Biochemist: The target is a bacteriocin immunity protein from Bacilli, or possibly one domain of it.

Its sequence is: MHLSIQNQLTLLHDLLDEQITYKKVSIDEYKQIKKLVQSIITNRDVEGELLNILPEIYYYGIKGENAQSYFAHITENEQKIKRWLRMINQVKLHQSG

The starting design, an 85-residue minibinder, is: SEEERKELIEILKDSIDLLELIYKVMKSRGSDPKKIERVKKLLDKFKKALKKVESGGGSVSAAFSFFSEDFIPLALFLAIIAAAA

The predicted pose of the binder on its target:
Amino acid sequence: MHLSIQNQLTLLHDLLDEQITYKKVSIDEYKQIKKLVQSIITNRDVEGELLNILPEIYYYGIKGENAQSYFAHITENEQKIKRWLRMINQVKLHQSG
Amino acid sequence: SEEERKELIEILKDSIDLLELIYKVMKSRGSDPKKIERVKKLLDKFKKALKKVESGGGSVSAAFSFFSEDFIPLALFLAIIAAAA
């Protein structure tokens, strides 16, 4: 069974949402975000609007892995993360089956 | 500083990984050859910068100004847009 774009977007949304909700993250979660972005990019069903934010999210993961303070990294990027979550939600509604 | 150099190396390595994936996806989908060439040239620039930073022969400060943190996300964004179009 092919992993649906809806499942990929839900996983990405939940990873990001938990970070800003709890202000906590592990290095493995940053690695998961990077891998999920790569998987989404290869999905033939990805929408063009989503492609506008995926490189930003990937870069957030890169910086997170190298951050001296994960709390600071989350808080410094909180407004960007909220914008990404809004976009992901909009795309999920358009692609809802 | 050595801390900044180490961070730049990791950023460049991860950016190259994503650009390699984008390049492969564009080739497999038969994207516009001119757009594929643009991504390939960007990938080559990142690889060259990584070699300079890893060798320790060049100024990290000069390389860092060219590859500021804002430039790297922009370059990845432009590669994605080229692939989508």

What does the site look like?

Structural biologist: It is mostly helical, with the target's Ile41, Leu51, Pro55, Tyr58, Tyr59 and Ile62 offering nonpolar surface and its Lys34 and Lys63 positive charge. The binder meets it mainly through helices 1 and 4. Every structure and outcome here is computed, and none is measured.

Biochemist: What happens when the binder takes Asp14 to Asn and Ala84 to Asp?

Structural biologist: The pair is predicted to impair binding, so the start remains the working design. Asp14, in helix 1, forms a salt bridge with target Lys34, while Ala84, in helix 4, grazes target Leu51. Removing one charge or placing another beside leucine could hurt, but the mutant cannot be positioned reliably enough to tell.

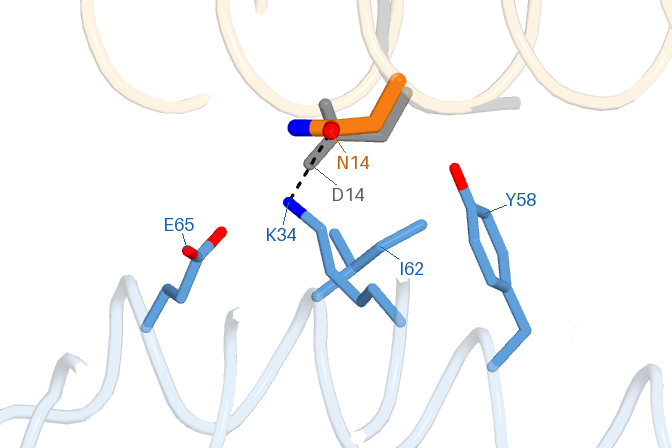
Asp14 to Asn, with the old side chain gray, the new one orange, and target Lys34, Tyr58, Ile62 and Glu65 blue. Throughout, dashed lines are the polar contacts of just the one model drawn; the text counts only contacts that most of the models share.

Biochemist: And Ala63 to Val with Phe77 to Lys?

Structural biologist: This mutant is a better predicted binder and becomes the working design. In helix 4, Phe77 lies against target Asn52 and Pro55. Lysine keeps the proline contact and adds a salt bridge to target Glu56. That plausibly explains the gain, since binder position 63, in helix 3, makes no consistent contact either way, but neither substitution is isolated.

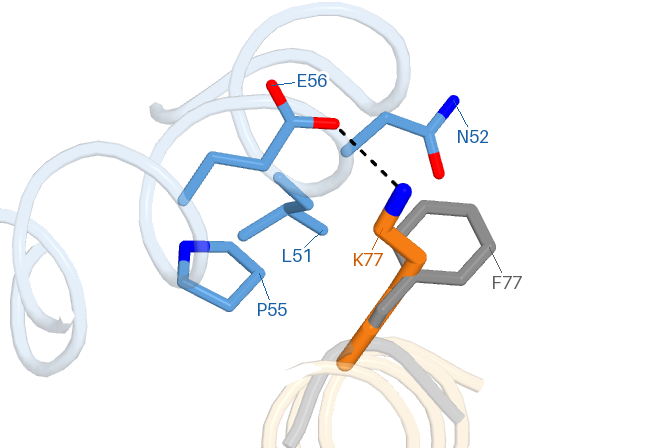
Phe77 to Lys, with target Asn52, Pro55 and Glu56.

Biochemist: What about Glu7 to Tyr with Lys77 to Phe?

Structural biologist: By the model, that is far less likely to bind. It removes the salt bridges from Glu7, in helix 1, to target Lys63 and from Lys77 to target Glu56. Neutral rings cannot replace those charges, a likely cause, although the mutant's placement is too uncertain to describe new contacts.

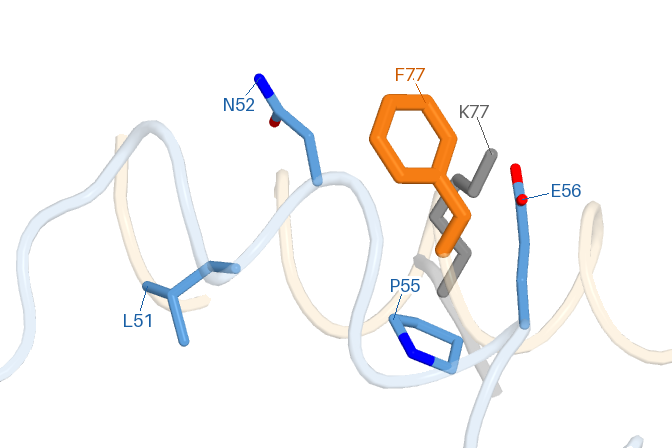
Lys77 to Phe, with target Asn52, Pro55 and Glu56.

Biochemist: How does Asp14 to Glu fare alone?

Structural biologist: It is predicted to impair binding. Both acids pair with target Lys34, touch target Ile62 and hydrogen-bond through their backbone to target Tyr58, and both sit near the target's negative Glu65. Glutamate also rests against Lys34, so no lost contact explains the result. Perhaps the longer chain fits less comfortably.

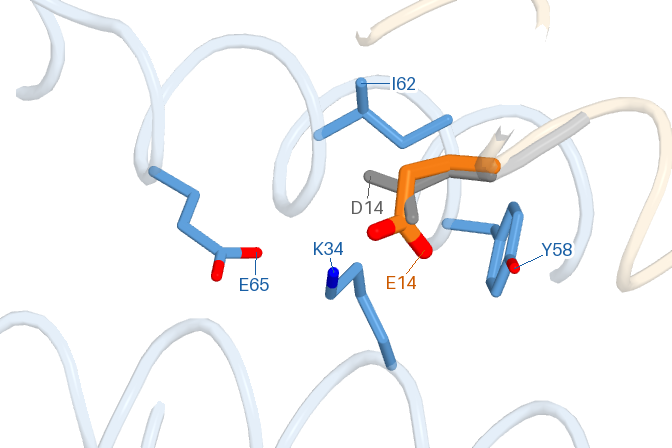
Asp14 to Glu, with target Lys34, Tyr58, Ile62 and Glu65.

Biochemist: And Glu69 to Lys with Ala84 to Gly?

Structural biologist: Predicted binding is essentially unchanged, and neither is kept. In this working design, the loop residue Glu69 only brushes target Tyr59 and Lys63, and lysine still brushes Tyr59. Glycine loosens alanine's contact with target Leu51. Apparently there is little to lose here.

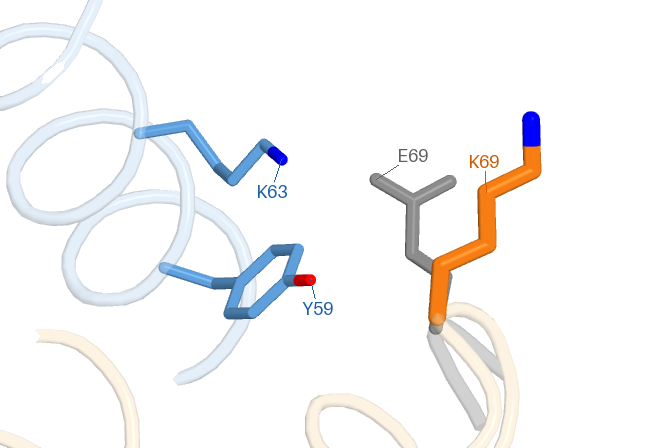
Glu69 to Lys, with target Tyr59 and Lys63.

Biochemist: What of Asp14 to Ala with Ile80 to Met?

Structural biologist: They are predicted to improve binding, and both carry forward. Alanine gives up the bridge to target Lys34 but keeps the backbone bond to Tyr58 and the Ile62 contact, while escaping repulsion from Glu65. In helix 4, flexible Met80 covers target Ile41, Leu51 and Pro55, as isoleucine does. Charge relief, a better nonpolar fit or both could be responsible.

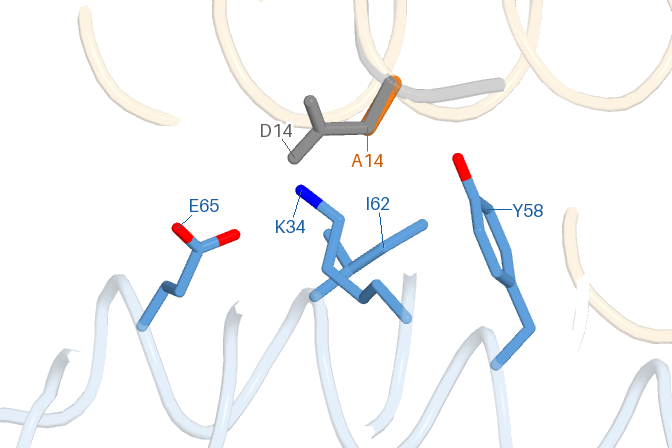
Asp14 to Ala, with target Lys34, Tyr58, Ile62 and Glu65.

Biochemist: How about Ala14 to Thr and Arg29 to Tyr?

Structural biologist: That mutant is a much poorer predicted binder. Threonine adds contact with target Lys34, but its branched side chain may suit helix 1 less well. Further along that helix, Tyr29 still touches target Arg44 but lacks arginine's hydrogen bond to the backbone of target Thr42. Binder Glu7 also leaves target Asn66. Either substitution could be at fault.

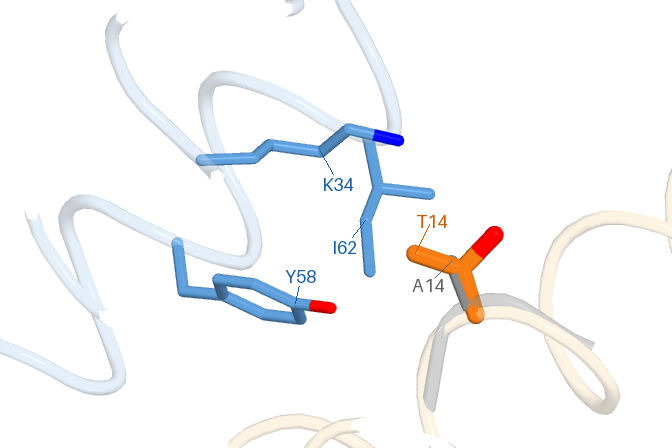
Ala14 to Thr, with target Lys34, Tyr58 and Ile62.

Biochemist: And Ile72 to Met with Lys77 to Tyr?

Structural biologist: Together they are predicted to impair binding severely. Position 72, in helix 4, meets target Tyr59 either way. Tyr77 keeps target Asn52 but loses Pro55 and the Glu56 salt bridge. Those losses may outweigh new contacts elsewhere with target Tyr58 and Tyr59, though methionine could contribute.

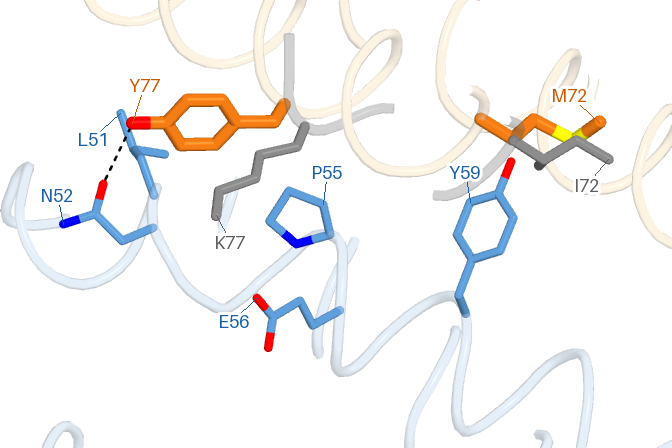
Lys77 to Tyr and Ile72 to Met, with target Asn52, Pro55, Glu56 and Tyr59.

Biochemist: What do Leu21 to His and Ala83 to Leu do?

Structural biologist: By the model, this mutant is more likely to bind, and it becomes the working design. In helix 1, Leu21 lies against target Gln38, Ile41 and Thr42. Histidine gives up Ile41 but hydrogen-bonds to the Gln38 backbone. In helix 4, Leu83 reaches target Ile41 where alanine has no stable contact, and binder Ile22 joins it. These gains seem to outweigh losses that include binder Lys77's salt bridge.

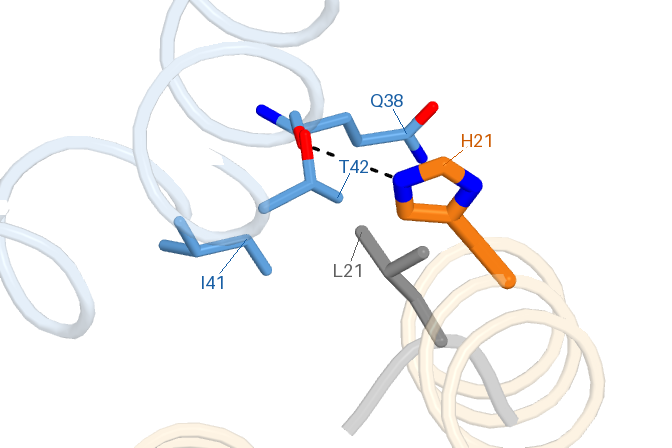
Leu21 to His, with target Gln38, Ile41 and Thr42.

Biochemist: And Glu69 to Asp with Leu76 to Gly?

Structural biologist: The result is a far poorer predicted binder. Glu69 now touches target Tyr59 and pairs with target Lys63, and the shorter aspartate holds neither. In helix 4, Leu76 rests on target Tyr58, whereas glycine only skims Leu51, Asn52 and Pro55. The binder shifts and loses its Glu7 salt bridge. Lost reach, lost bulk and a floppier helix could all matter.

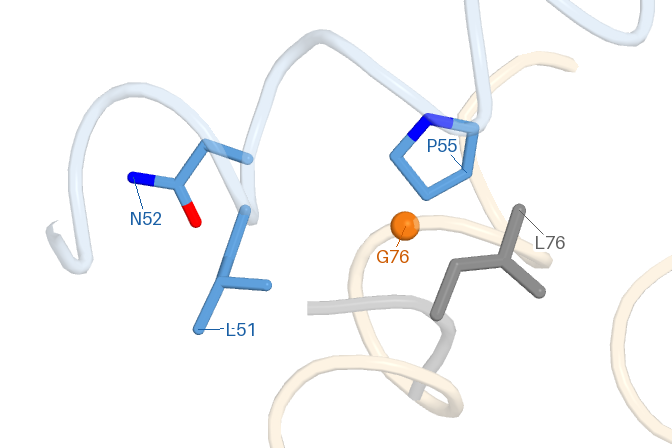
Leu76 to Gly, with the old binder overlaid on the new pose beside target Leu51, Asn52 and Pro55.

Biochemist: What about Arg29 to Met with Leu76 to Ile?

Structural biologist: The model makes this mutant much less likely to bind. Methionine loses arginine's contacts with target Thr42 and Arg44. Isoleucine, which branches closer to the backbone, meets target Pro55 instead of Tyr58. The binder moves, breaking Ala14's backbone bond to that tyrosine. Either substitution might unseat it.

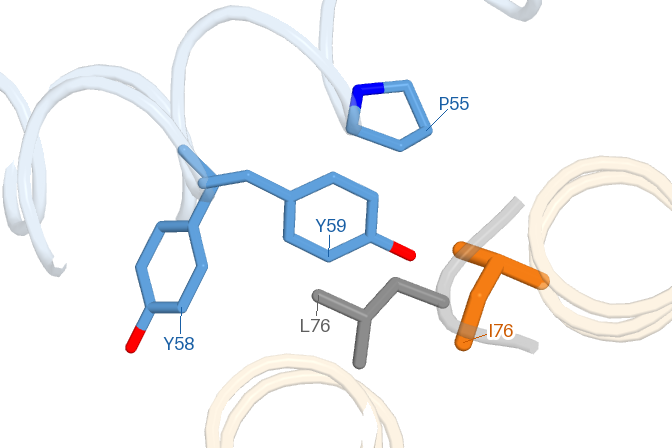
Leu76 to Ile, with target Pro55, Tyr58 and Tyr59.

Biochemist: And Lys77 to Ser by itself?

Structural biologist: It is predicted to impair binding. Here lysine hydrogen-bonds to target Asn52 and lies along Pro55, while serine scarcely reaches the proline. Because the Glu56 bridge is already absent from the working design, lysine's length seems useful in its own right.

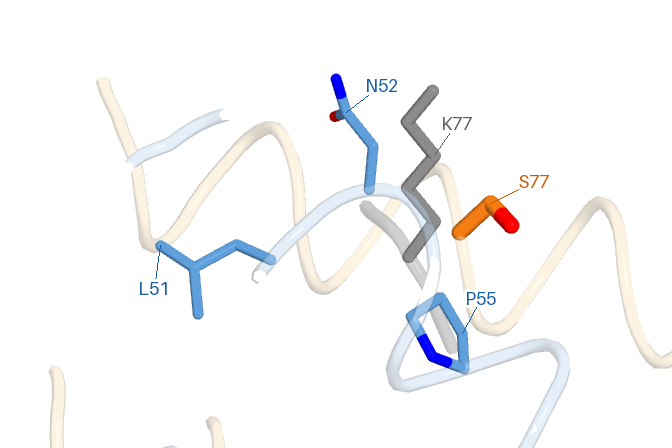
Lys77 to Ser, with target Leu51, Asn52 and Pro55.

Biochemist: How do Glu69 to Leu and Ala84 to Leu fare?

Structural biologist: They give a poorer predicted binder. Leu84 settles against target Val46 and Leu51, going beyond alanine's light touch. However, Leu69 cannot pair with target Lys63 and hardly meets Tyr59, and binder Lys77 loses its hydrogen bond. The added nonpolar contact apparently fails to compensate.

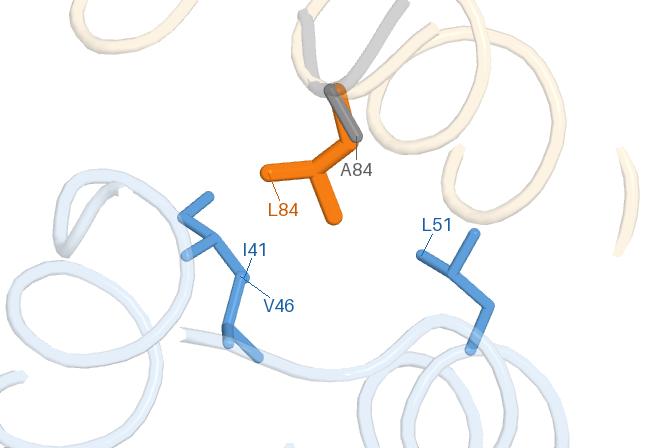
Ala84 to Leu, with target Ile41, Val46 and Leu51.

Biochemist: What does Glu3 to Lys do?

Structural biologist: It leaves predicted binding about the same and is not kept. Near the start of helix 1, glutamate grazes target Gln68, while lysine rests against it and forms a hydrogen bond. Such a peripheral bond may gain little over bonding to water.

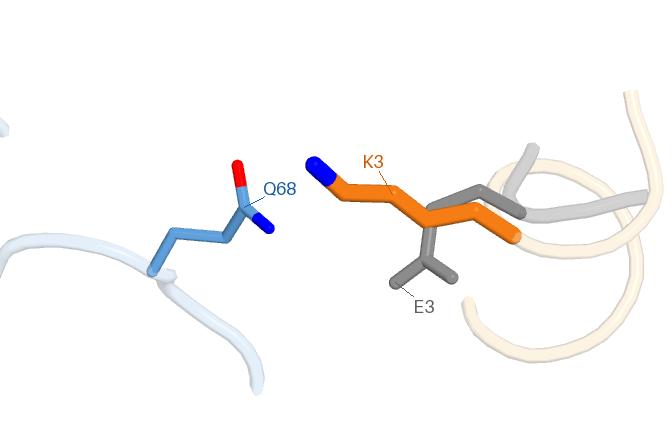
Glu3 to Lys, with target Gln68.

Biochemist: And Ile22 to Leu?

Structural biologist: This mutant is less likely to bind, by the model. Isoleucine, in helix 1, sits against target Ile41, which leucine only brushes. The two are equal in size, so shape probably matters. New contacts from binder Leu83 and Ala84 do not make up the difference.

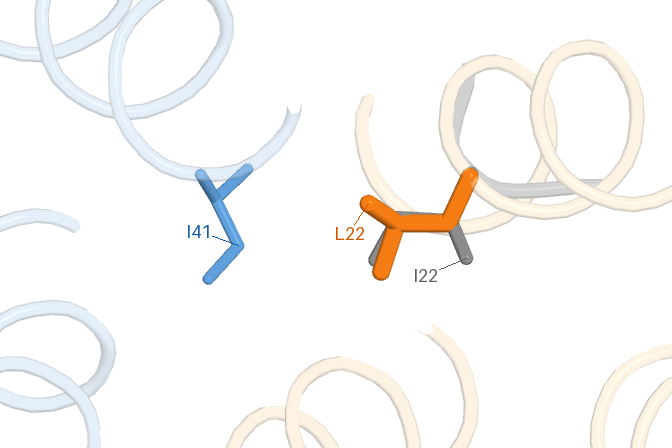
Ile22 to Leu, with target Ile41.

Biochemist: What about Glu3 to His with Leu83 to Phe?

Structural biologist: It is a comparable predicted binder, so the working design stands. Histidine, like glutamate, skims target Gln68. Phe83 keeps target Ile41 and adds Leu51, and binder Lys77 regains its salt bridge, but binder Ile22 loses its contact. These and other rearrangements may cancel out.

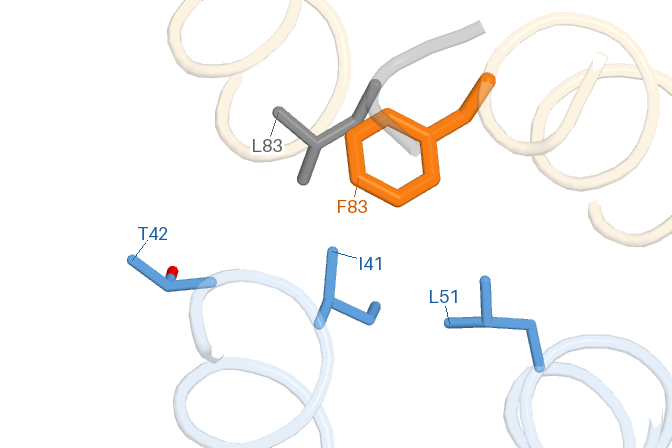
Leu83 to Phe, with target Ile41, Thr42 and Leu51.

Biochemist: And Leu76 to Phe?

Structural biologist: It is predicted to improve binding and is kept. Where leucine meets only target Tyr58, phenylalanine contacts Pro55, Tyr58, Tyr59 and Ile62. Its broad ring probably fills this aromatic, nonpolar patch more completely.

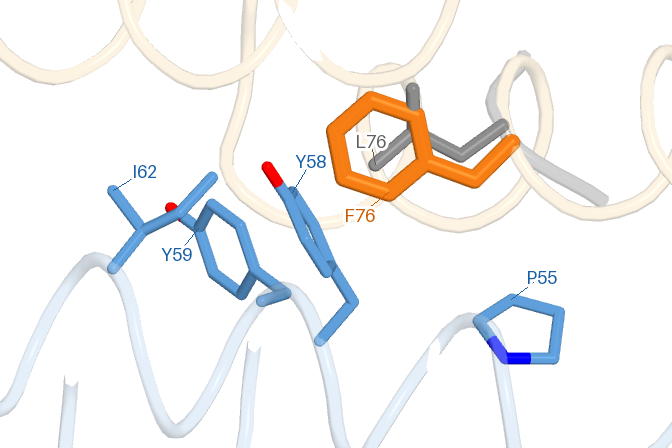
Leu76 to Phe, with target Pro55, Tyr58, Tyr59 and Ile62.

Biochemist: Which design comes out best overall?

Structural biologist: That Phe76 mutant, a far better predicted binder than the start, with a confidently modelled interface. It carries Asp14 to Ala, Leu21 to His, Ala63 to Val, Leu76 to Phe, Phe77 to Lys, Ile80 to Met and Ala83 to Leu.

Its sequence is: SEEERKELIEILKASIDLLEHIYKVMKSRGSDPKKIERVKKLLDKFKKALKKVESGGGSVSAVFSFFSEDFIPLAFKLAMIALAA

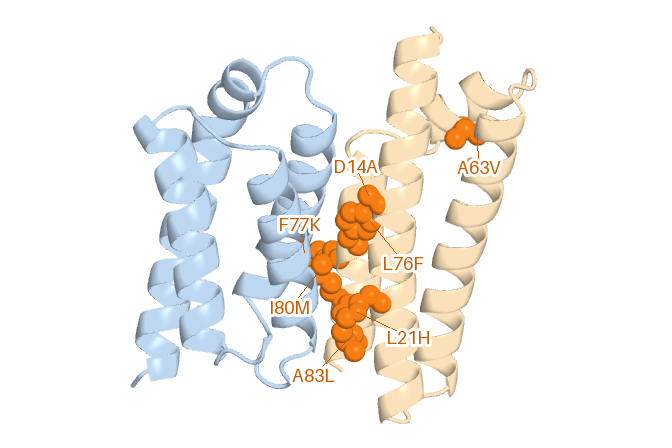
The whole final complex, with the target pale blue, the binder pale orange and side chains that differ from the start as orange spheres.

Biochemist: So what does this target want from a binder?

Structural biologist: The predictions favor a closely fitted nonpolar center. Single substitutions support an aromatic ring at binder position 76 against the target's tyrosines, isoleucine at 22 against target Ile41, and a long lysine at 77 across target Pro55. Paired substitutions suggest, less firmly, a small alanine at 14, a hydrogen-bonding histidine at 21, and nonpolar Met80 and Leu83.

Around that center, the favored design keeps Glu7 and Glu69 paired with target Lys63, and Arg29 bonded to the backbone of target Thr42. Extra contacts from binder positions 3 and 84 show no clear benefit. The predictions argue against glutamate at 14, leucine at 22 and serine at 77 and, on paired evidence only, against aromatic rings at 77 and glycine or isoleucine at 76.